Scientist: The target is a cupin from Alphaproteobacteria: MARVYQREDWARHPTRQSGEWEGGEANVTVILHDSVDAGAGPRLHTHPYPETFIIEAGRAVFTVGDEELEAGPGQILVVPANTPHKFRTLGPMKSIHIHANPKFDTRWLE

The starting antibody Fv, numbered sequentially along each chain, is: VH: QVQLVQSGAEVKKPGASVKVSCKAFGYTSTDNVMHWVRQAPGQGLEWVGWIDTSSGKTRYAQKFQGRVTMTRDTSISTAYMELSRLRSDDTAVYYCARLRWLEIDPSDSWGQGTMVTVSS VL: DIQMTQSPSSVSASVGDRVTIACQASQYKKNWYNWYQQRPGKAPQLLIYKEDNLDSGVPSRFSGSGSGTDFTLTINSLQPEDFATYYCQQLTSDSLTFGGGTKLEIK

Colleague: Every structure and outcome here reflects a computed prediction of the interface rather than a laboratory measurement.

Scientist: What comes of VH W101F, I104M and D105Y with VL N53R?

Colleague: That variant ranks better and becomes the reference. Unlike the aspartate, VH Tyr105 reaches the target, hydrogen-bonding to His33 and resting against Gly41 and Pro42. VL Arg53 adds a salt bridge to target Glu22. VH Phe101 keeps the tryptophan's partners, while VH Met104 trades target Pro42 and Phe87 for Ile31. The new polar bonds plausibly help, but no swap is isolated.

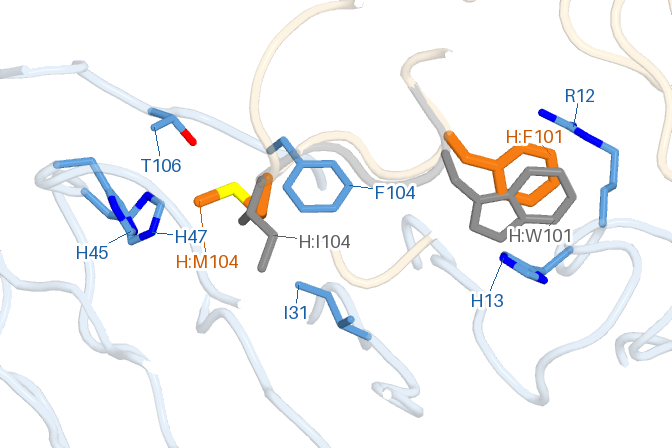
VH I104M and W101F, with old side chains gray and new ones orange, are shown with target residues in blue, including Arg12, Ile31 and His45. Each close-up shows one of several predicted models, with close polar atoms joined by dashes; the text follows the consensus of the predictions, so the two can differ.

Scientist: How about VH Y27R, S29R and N32G with VL S56N?

Colleague: It ranks about the same, so the reference stays. VH Arg27 gives up the tyrosine's contacts with target Ala40, Gly41 and Arg88, VH Gly32 loses a hydrogen bond to target Asp37, and VH position 29 remains peripheral. VL Asn56 gains contact with target Trp108, perhaps offsetting some of that.

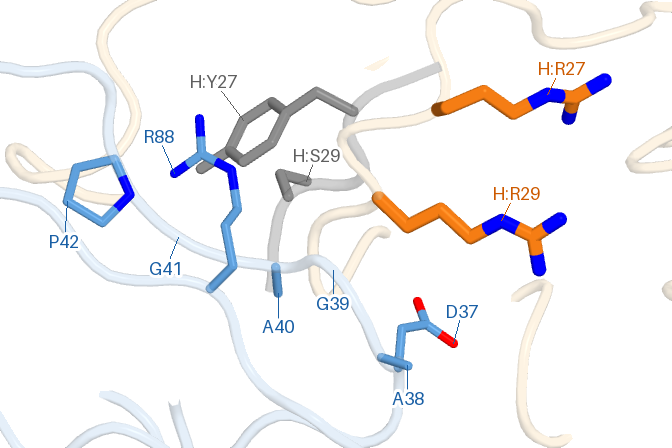
VH Y27R and S29R are shown with target Asp37 through Pro42 and Arg88.

Scientist: And VH S29M with P106H?

Colleague: This ranks better, and both swaps carry forward. Their own contacts don't explain why: VH Met29 only grazes target Asp37 and Ala40, as serine did, and VH position 106 still lacks a steady partner. The effect may be indirect, since VH Asp31 gains a salt bridge and a backbone hydrogen bond to target Arg16.

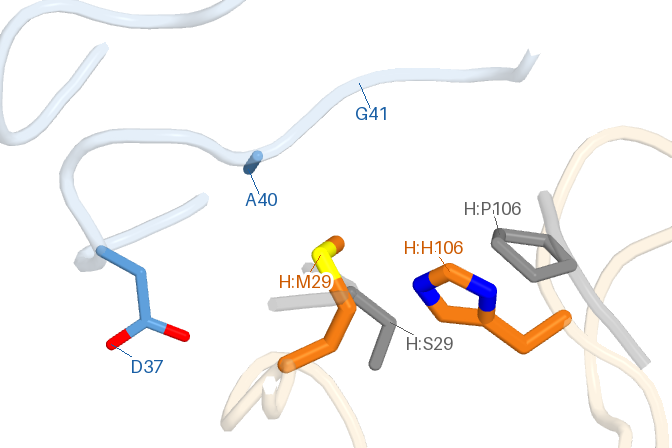
VH S29M and P106H appear with target Asp37, Ala40 and Gly41.

Scientist: What about VH F101Y and M104D with VL W32Q and S93Q?

Colleague: The variant ranks far worse. In the reference, VH Met104 nestles among target Ile31, His45, His47, Phe104, Thr106 and Trp108. Aspartate keeps only Ile31 of these and brings its negative charge near target Glu20. The other swapped residues all still meet target Arg12, so a charge in that largely aromatic pocket is the likeliest cause.

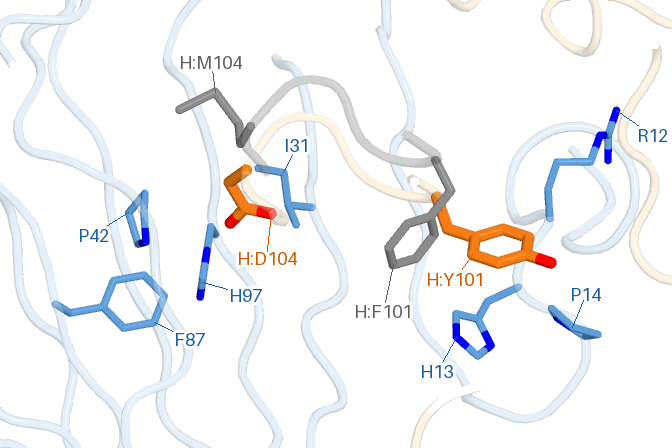
VH M104D and F101Y are drawn with target residues including Arg12, Pro14, Ile31 and Phe87.

Scientist: How do VH M29L and W50F fare?

Colleague: Together they rank worse. VH Leu29 loses the methionine's faint contacts, while VH Phe50 still lies against target Pro14. Elsewhere, VH Phe101 loses its backbone hydrogen bond to target Arg12, and VH Leu102 slips off that residue. The local changes are too small to say which swap matters.

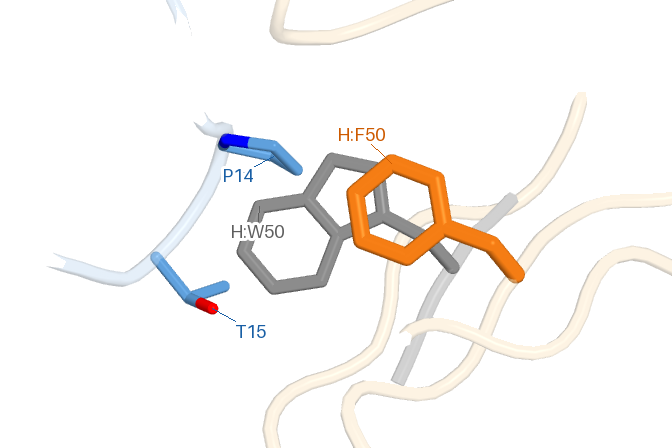
VH W50F is shown with target Pro14 and Thr15.

Scientist: Suppose VH M29K comes with D52N?

Colleague: Then it ranks far worse. VH Lys29 makes a backbone hydrogen bond to target Gly39, but VH Asn52 loses the aspartate's light contact with target His13 and Arg16. The binder shifts, and VH Asp31 loses its bonds to Arg16. Both swaps make the binder more positive, which may be unwelcome near that arginine.

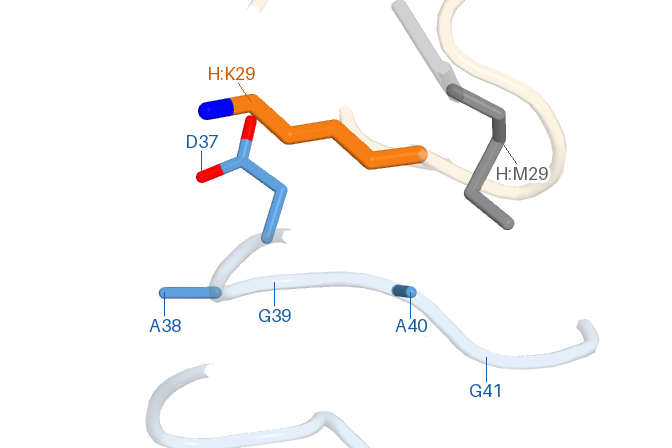
VH M29K appears with target Asp37 through Gly41.

Scientist: What happens with VH D31T and L102K plus VL L91Y and D94E?

Colleague: That also falls far below the reference. VH Thr31 keeps the backbone bond to target Arg16 but cannot form the salt bridge. VH Lys102 stays against target Glu20 while losing the leucine's contacts with Arg12 and Gly19, and both VL positions lose their glancing contacts. Either VH swap could account for much of the drop.

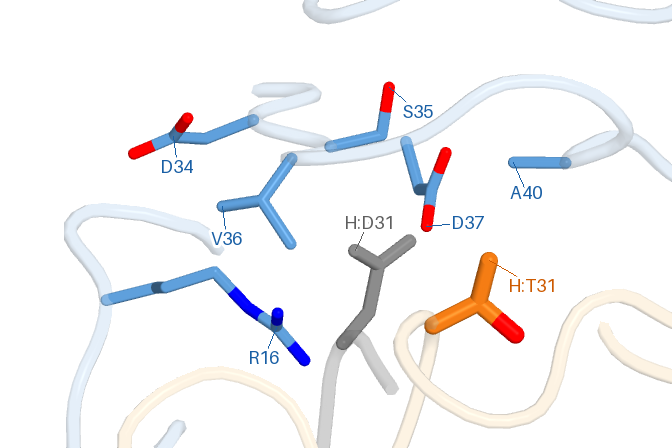
VH D31T is drawn with target residues including Arg16, Ser35 and Asp37.

Scientist: What if VH M104I and VL R53N restore the starting residues there?

Colleague: The ranking is worse. VH Ile104 retains only target Ile31 from the methionine's pocket and loses the backbone bond to Glu20. VL Asn53 cannot bridge to target Glu22, and VL Lys50 switches from Glu22 to Glu20. This supports the pair together, perhaps because unbranched methionine reaches deeper and arginine complements the acid.

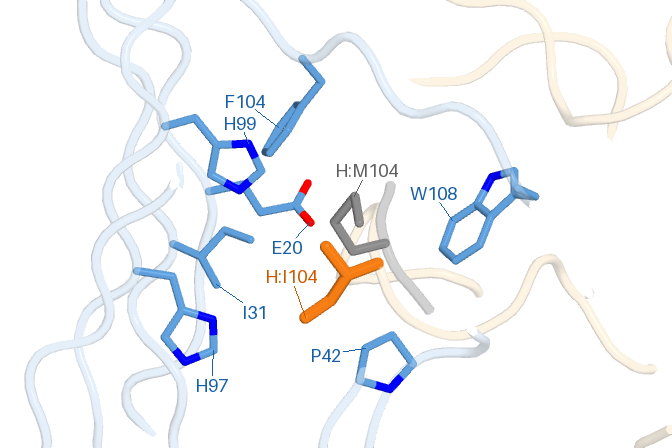
VH M104I is shown with target residues including Glu20, Ile31, Phe104 and Trp108.

Scientist: And those same swaps, VH M104I and VL R53N, with VH M29S and Y105D?

Colleague: Again it ranks worse than the reference. Most of the pocket contacts and the VL Arg53 salt bridge disappear, and VH Asp105 loses the tyrosine's hold on target His33 and Gly41. VH Ser29 just brushes target Ala40. The binder also repositions, with VH Asp31 leaving target Arg16 for His13, its partner in the starting design.

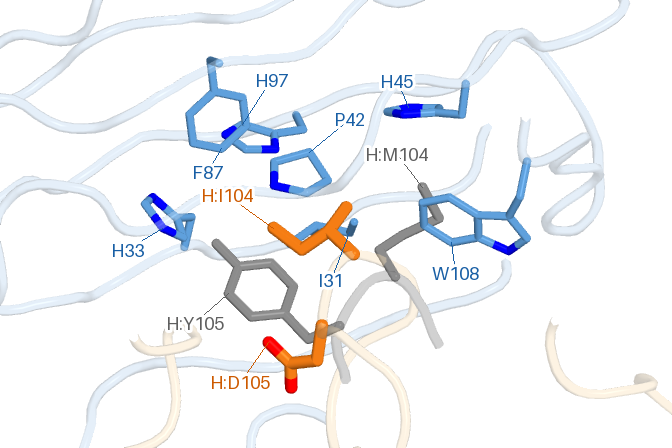
VH M104I and Y105D appear with target residues including Ile31, His33 and Pro42.

Scientist: Where do VH T30N and D31N land?

Colleague: They rank worse. VH Asn30 still touches target Asp37, but without the backbone hydrogen bond. VH Asn31 only skims target His13 and Arg16, whereas aspartate engages Arg16, Ser35 and the Val36 backbone. Asparagine is nearly the same size, which suggests that charge matters, though the neighboring swap may contribute.

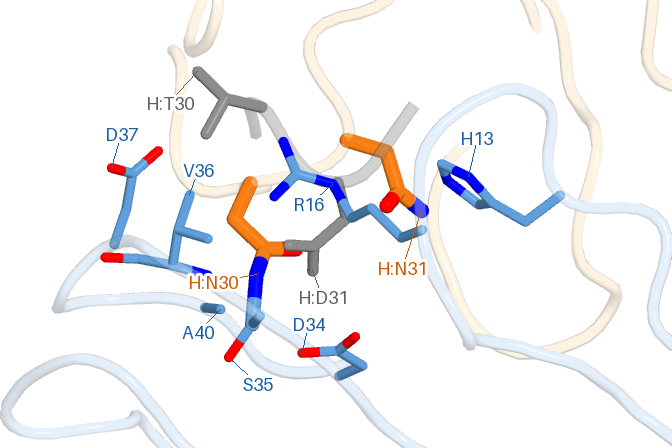
VH D31N and T30N are drawn with target residues including His13, Arg16 and Asp37.

Scientist: How does VH Y27I with VL K30R compare?

Colleague: It comes out roughly level and isn't kept. VH Ile27 loses only a marginal contact with target Ala38, and VL Arg30 preserves the lysine's salt bridge to target Asp9. Either positive side chain seems to serve there.

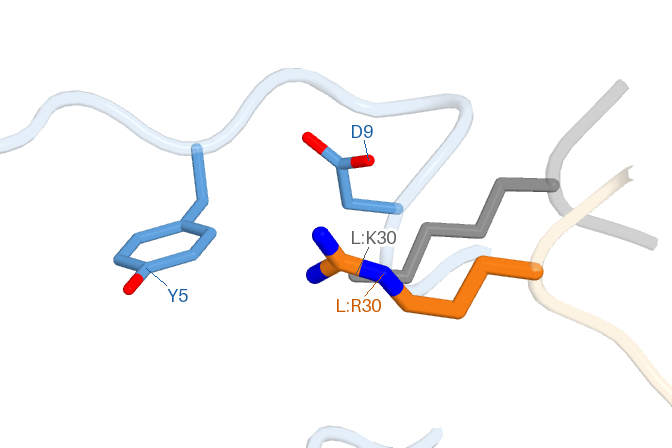
VL K30R is shown with target Tyr5 and Asp9.

Scientist: What do VH Y27W and D31E do?

Colleague: They leave the ranking about unchanged, and the reference stands. VH Trp27 settles against target Gly39. VH Glu31 keeps contact with target Ser35 and makes a backbone hydrogen bond to His13, but loses the Arg16 salt bridge. That particular bridge therefore looks dispensable, at least with an acid retained and tryptophan nearby.

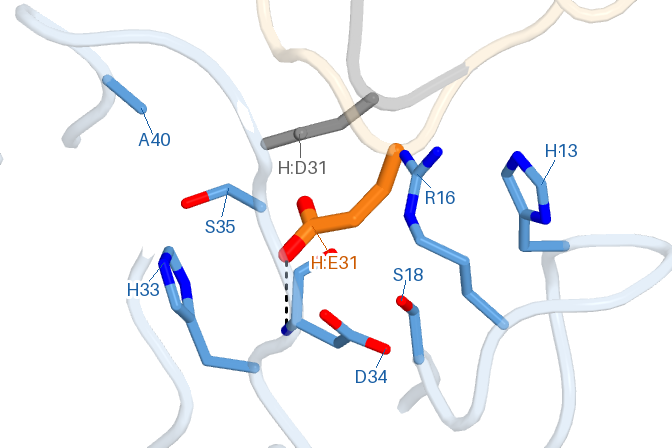
VH D31E appears with target residues including His13, Arg16 and Ser35.

Scientist: And VH Y27E with D31M?

Colleague: That pairing ranks worse. VH Glu27 hardly reaches target Arg43. VH Met31 leans on target His13 and Ser18 in place of the aspartate's polar network, and VH Phe101 and Leu102 lose contacts with target Arg12. This fits a preference for an acid at VH position 31, without isolating it.

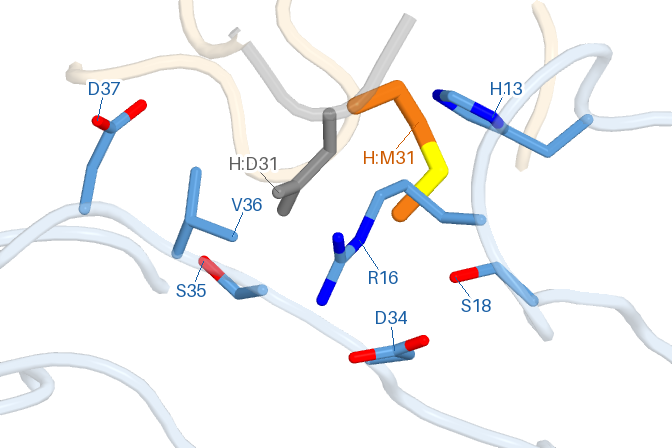
VH D31M is drawn with target residues including His13, Arg16 and Ser18.

Scientist: What about VH S107D with VL S93A?

Colleague: It ranks better and takes over as the reference. The contacts offer little explanation. VH position 107 has no steady partner before or after, and VL Ala93 sits more loosely against target Arg12 and His13 than serine did. VH Tyr105 does regain target Pro42, so a subtle loop adjustment is possible.

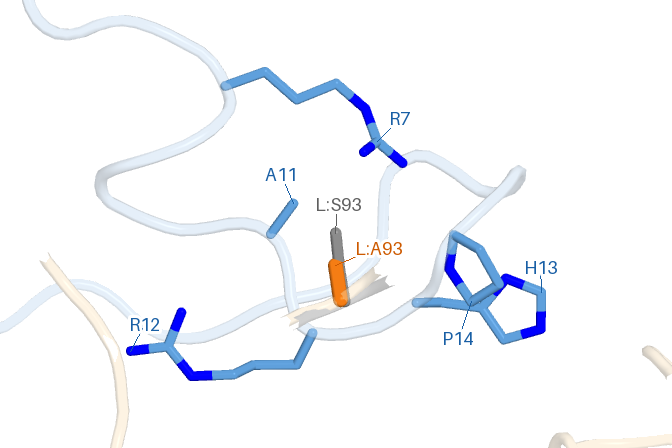
VL S93A is shown with target Arg7 and Ala11 through Pro14.

Scientist: How does VH D52H with VL A93V turn out?

Colleague: Far worse than the reference. VH His52 now rests against target Thr15, and VL Val93 against target Arg12 and His13, where both predecessors make only light contact. However, VH Ser54 loses its hydrogen bond to target Arg16, and VH Asp31 loses contacts with Ser35 and Val36. The added bulk or the lost negative charge may disturb that network.

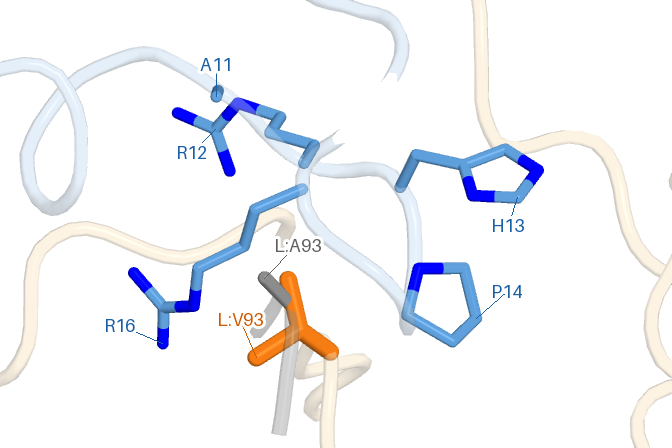
VL A93V appears with target Ala11 through Pro14 and Arg16.

Scientist: And VH D31K with Y105V?

Colleague: This variant ranks far worse. VH Lys31 lies against target Gln17 and Val36, abandoning the aspartate's bonds to Arg16 and Ser35 through Asp37. VH Val105 loses the tyrosine's contact with target Gly41 and Pro42, and the binder shifts. Charge reversal near arginine and removal of the ring probably both cost something.

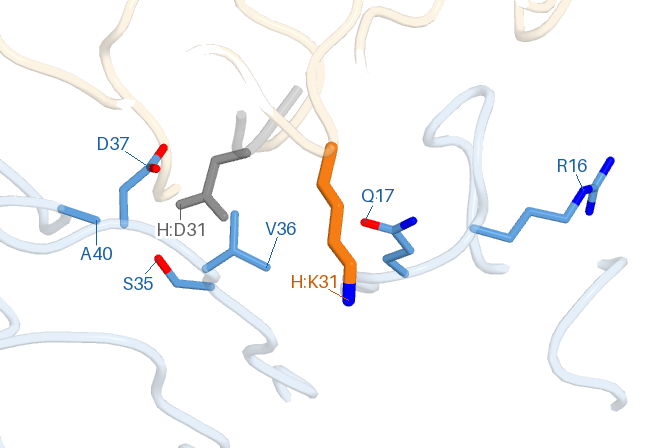
VH D31K is drawn with target residues including Arg16, Gln17 and Val36.

Scientist: Which design is best overall?

Colleague: The one carrying VH S29M, W101F, I104M, D105Y, P106H and S107D with VL N53R and S93A. It ranks far better than the start, and its interface is predicted with confidence. Its sequence is: VH: QVQLVQSGAEVKKPGASVKVSCKAFGYTMTDNVMHWVRQAPGQGLEWVGWIDTSSGKTRYAQKFQGRVTMTRDTSISTAYMELSRLRSDDTAVYYCARLRFLEMYHDDSWGQGTMVTVSS VL: DIQMTQSPSSVSASVGDRVTIACQASQYKKNWYNWYQQRPGKAPQLLIYKEDRLDSGVPSRFSGSGSGTDFTLTINSLQPEDFATYYCQQLTADSLTFGGGTKLEIK

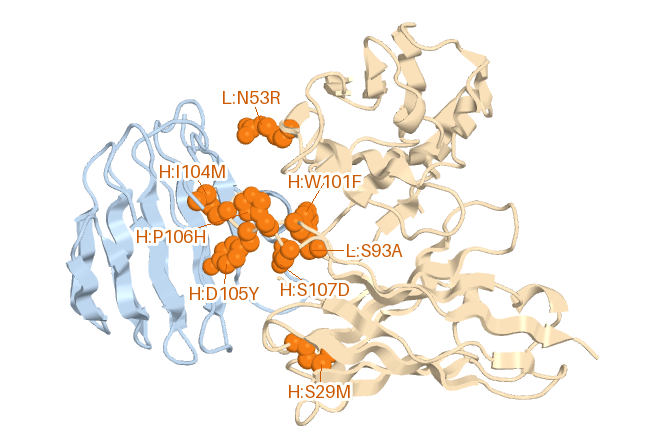
The final complex shows the target in pale blue and the binder in pale orange, with side chains that differ from the start as orange spheres.

Scientist: So what does this target want from a binder?

Colleague: The predictions favor an acid at VH position 31, near target Arg16 and Ser35, and a flexible, nonpolar methionine at VH position 104, among target His45, His47, Phe104 and Trp108. Around it, they favor VH Phe101 and Leu102 against target Arg12, the VH Tyr105 ring against target Gly41 and Pro42, and VH His106, which meets target Arg43 and Trp108 in the final model. Positive side chains suit VL positions 50 and 53, facing target Glu22, and VL position 30, near target Asp9. VH position 27 seems more tolerant.

Variants rank worse when they make VH position 31 neutral or positive, put aspartate or isoleucine in place of VH Met104, or replace VH Asp52 or Tyr105. Because the swaps always come in groups, these are inferred preferences, but the predictions favor keeping the VH acids near target Arg16, the aromatic pocket filled, and positive charge opposite target Glu22.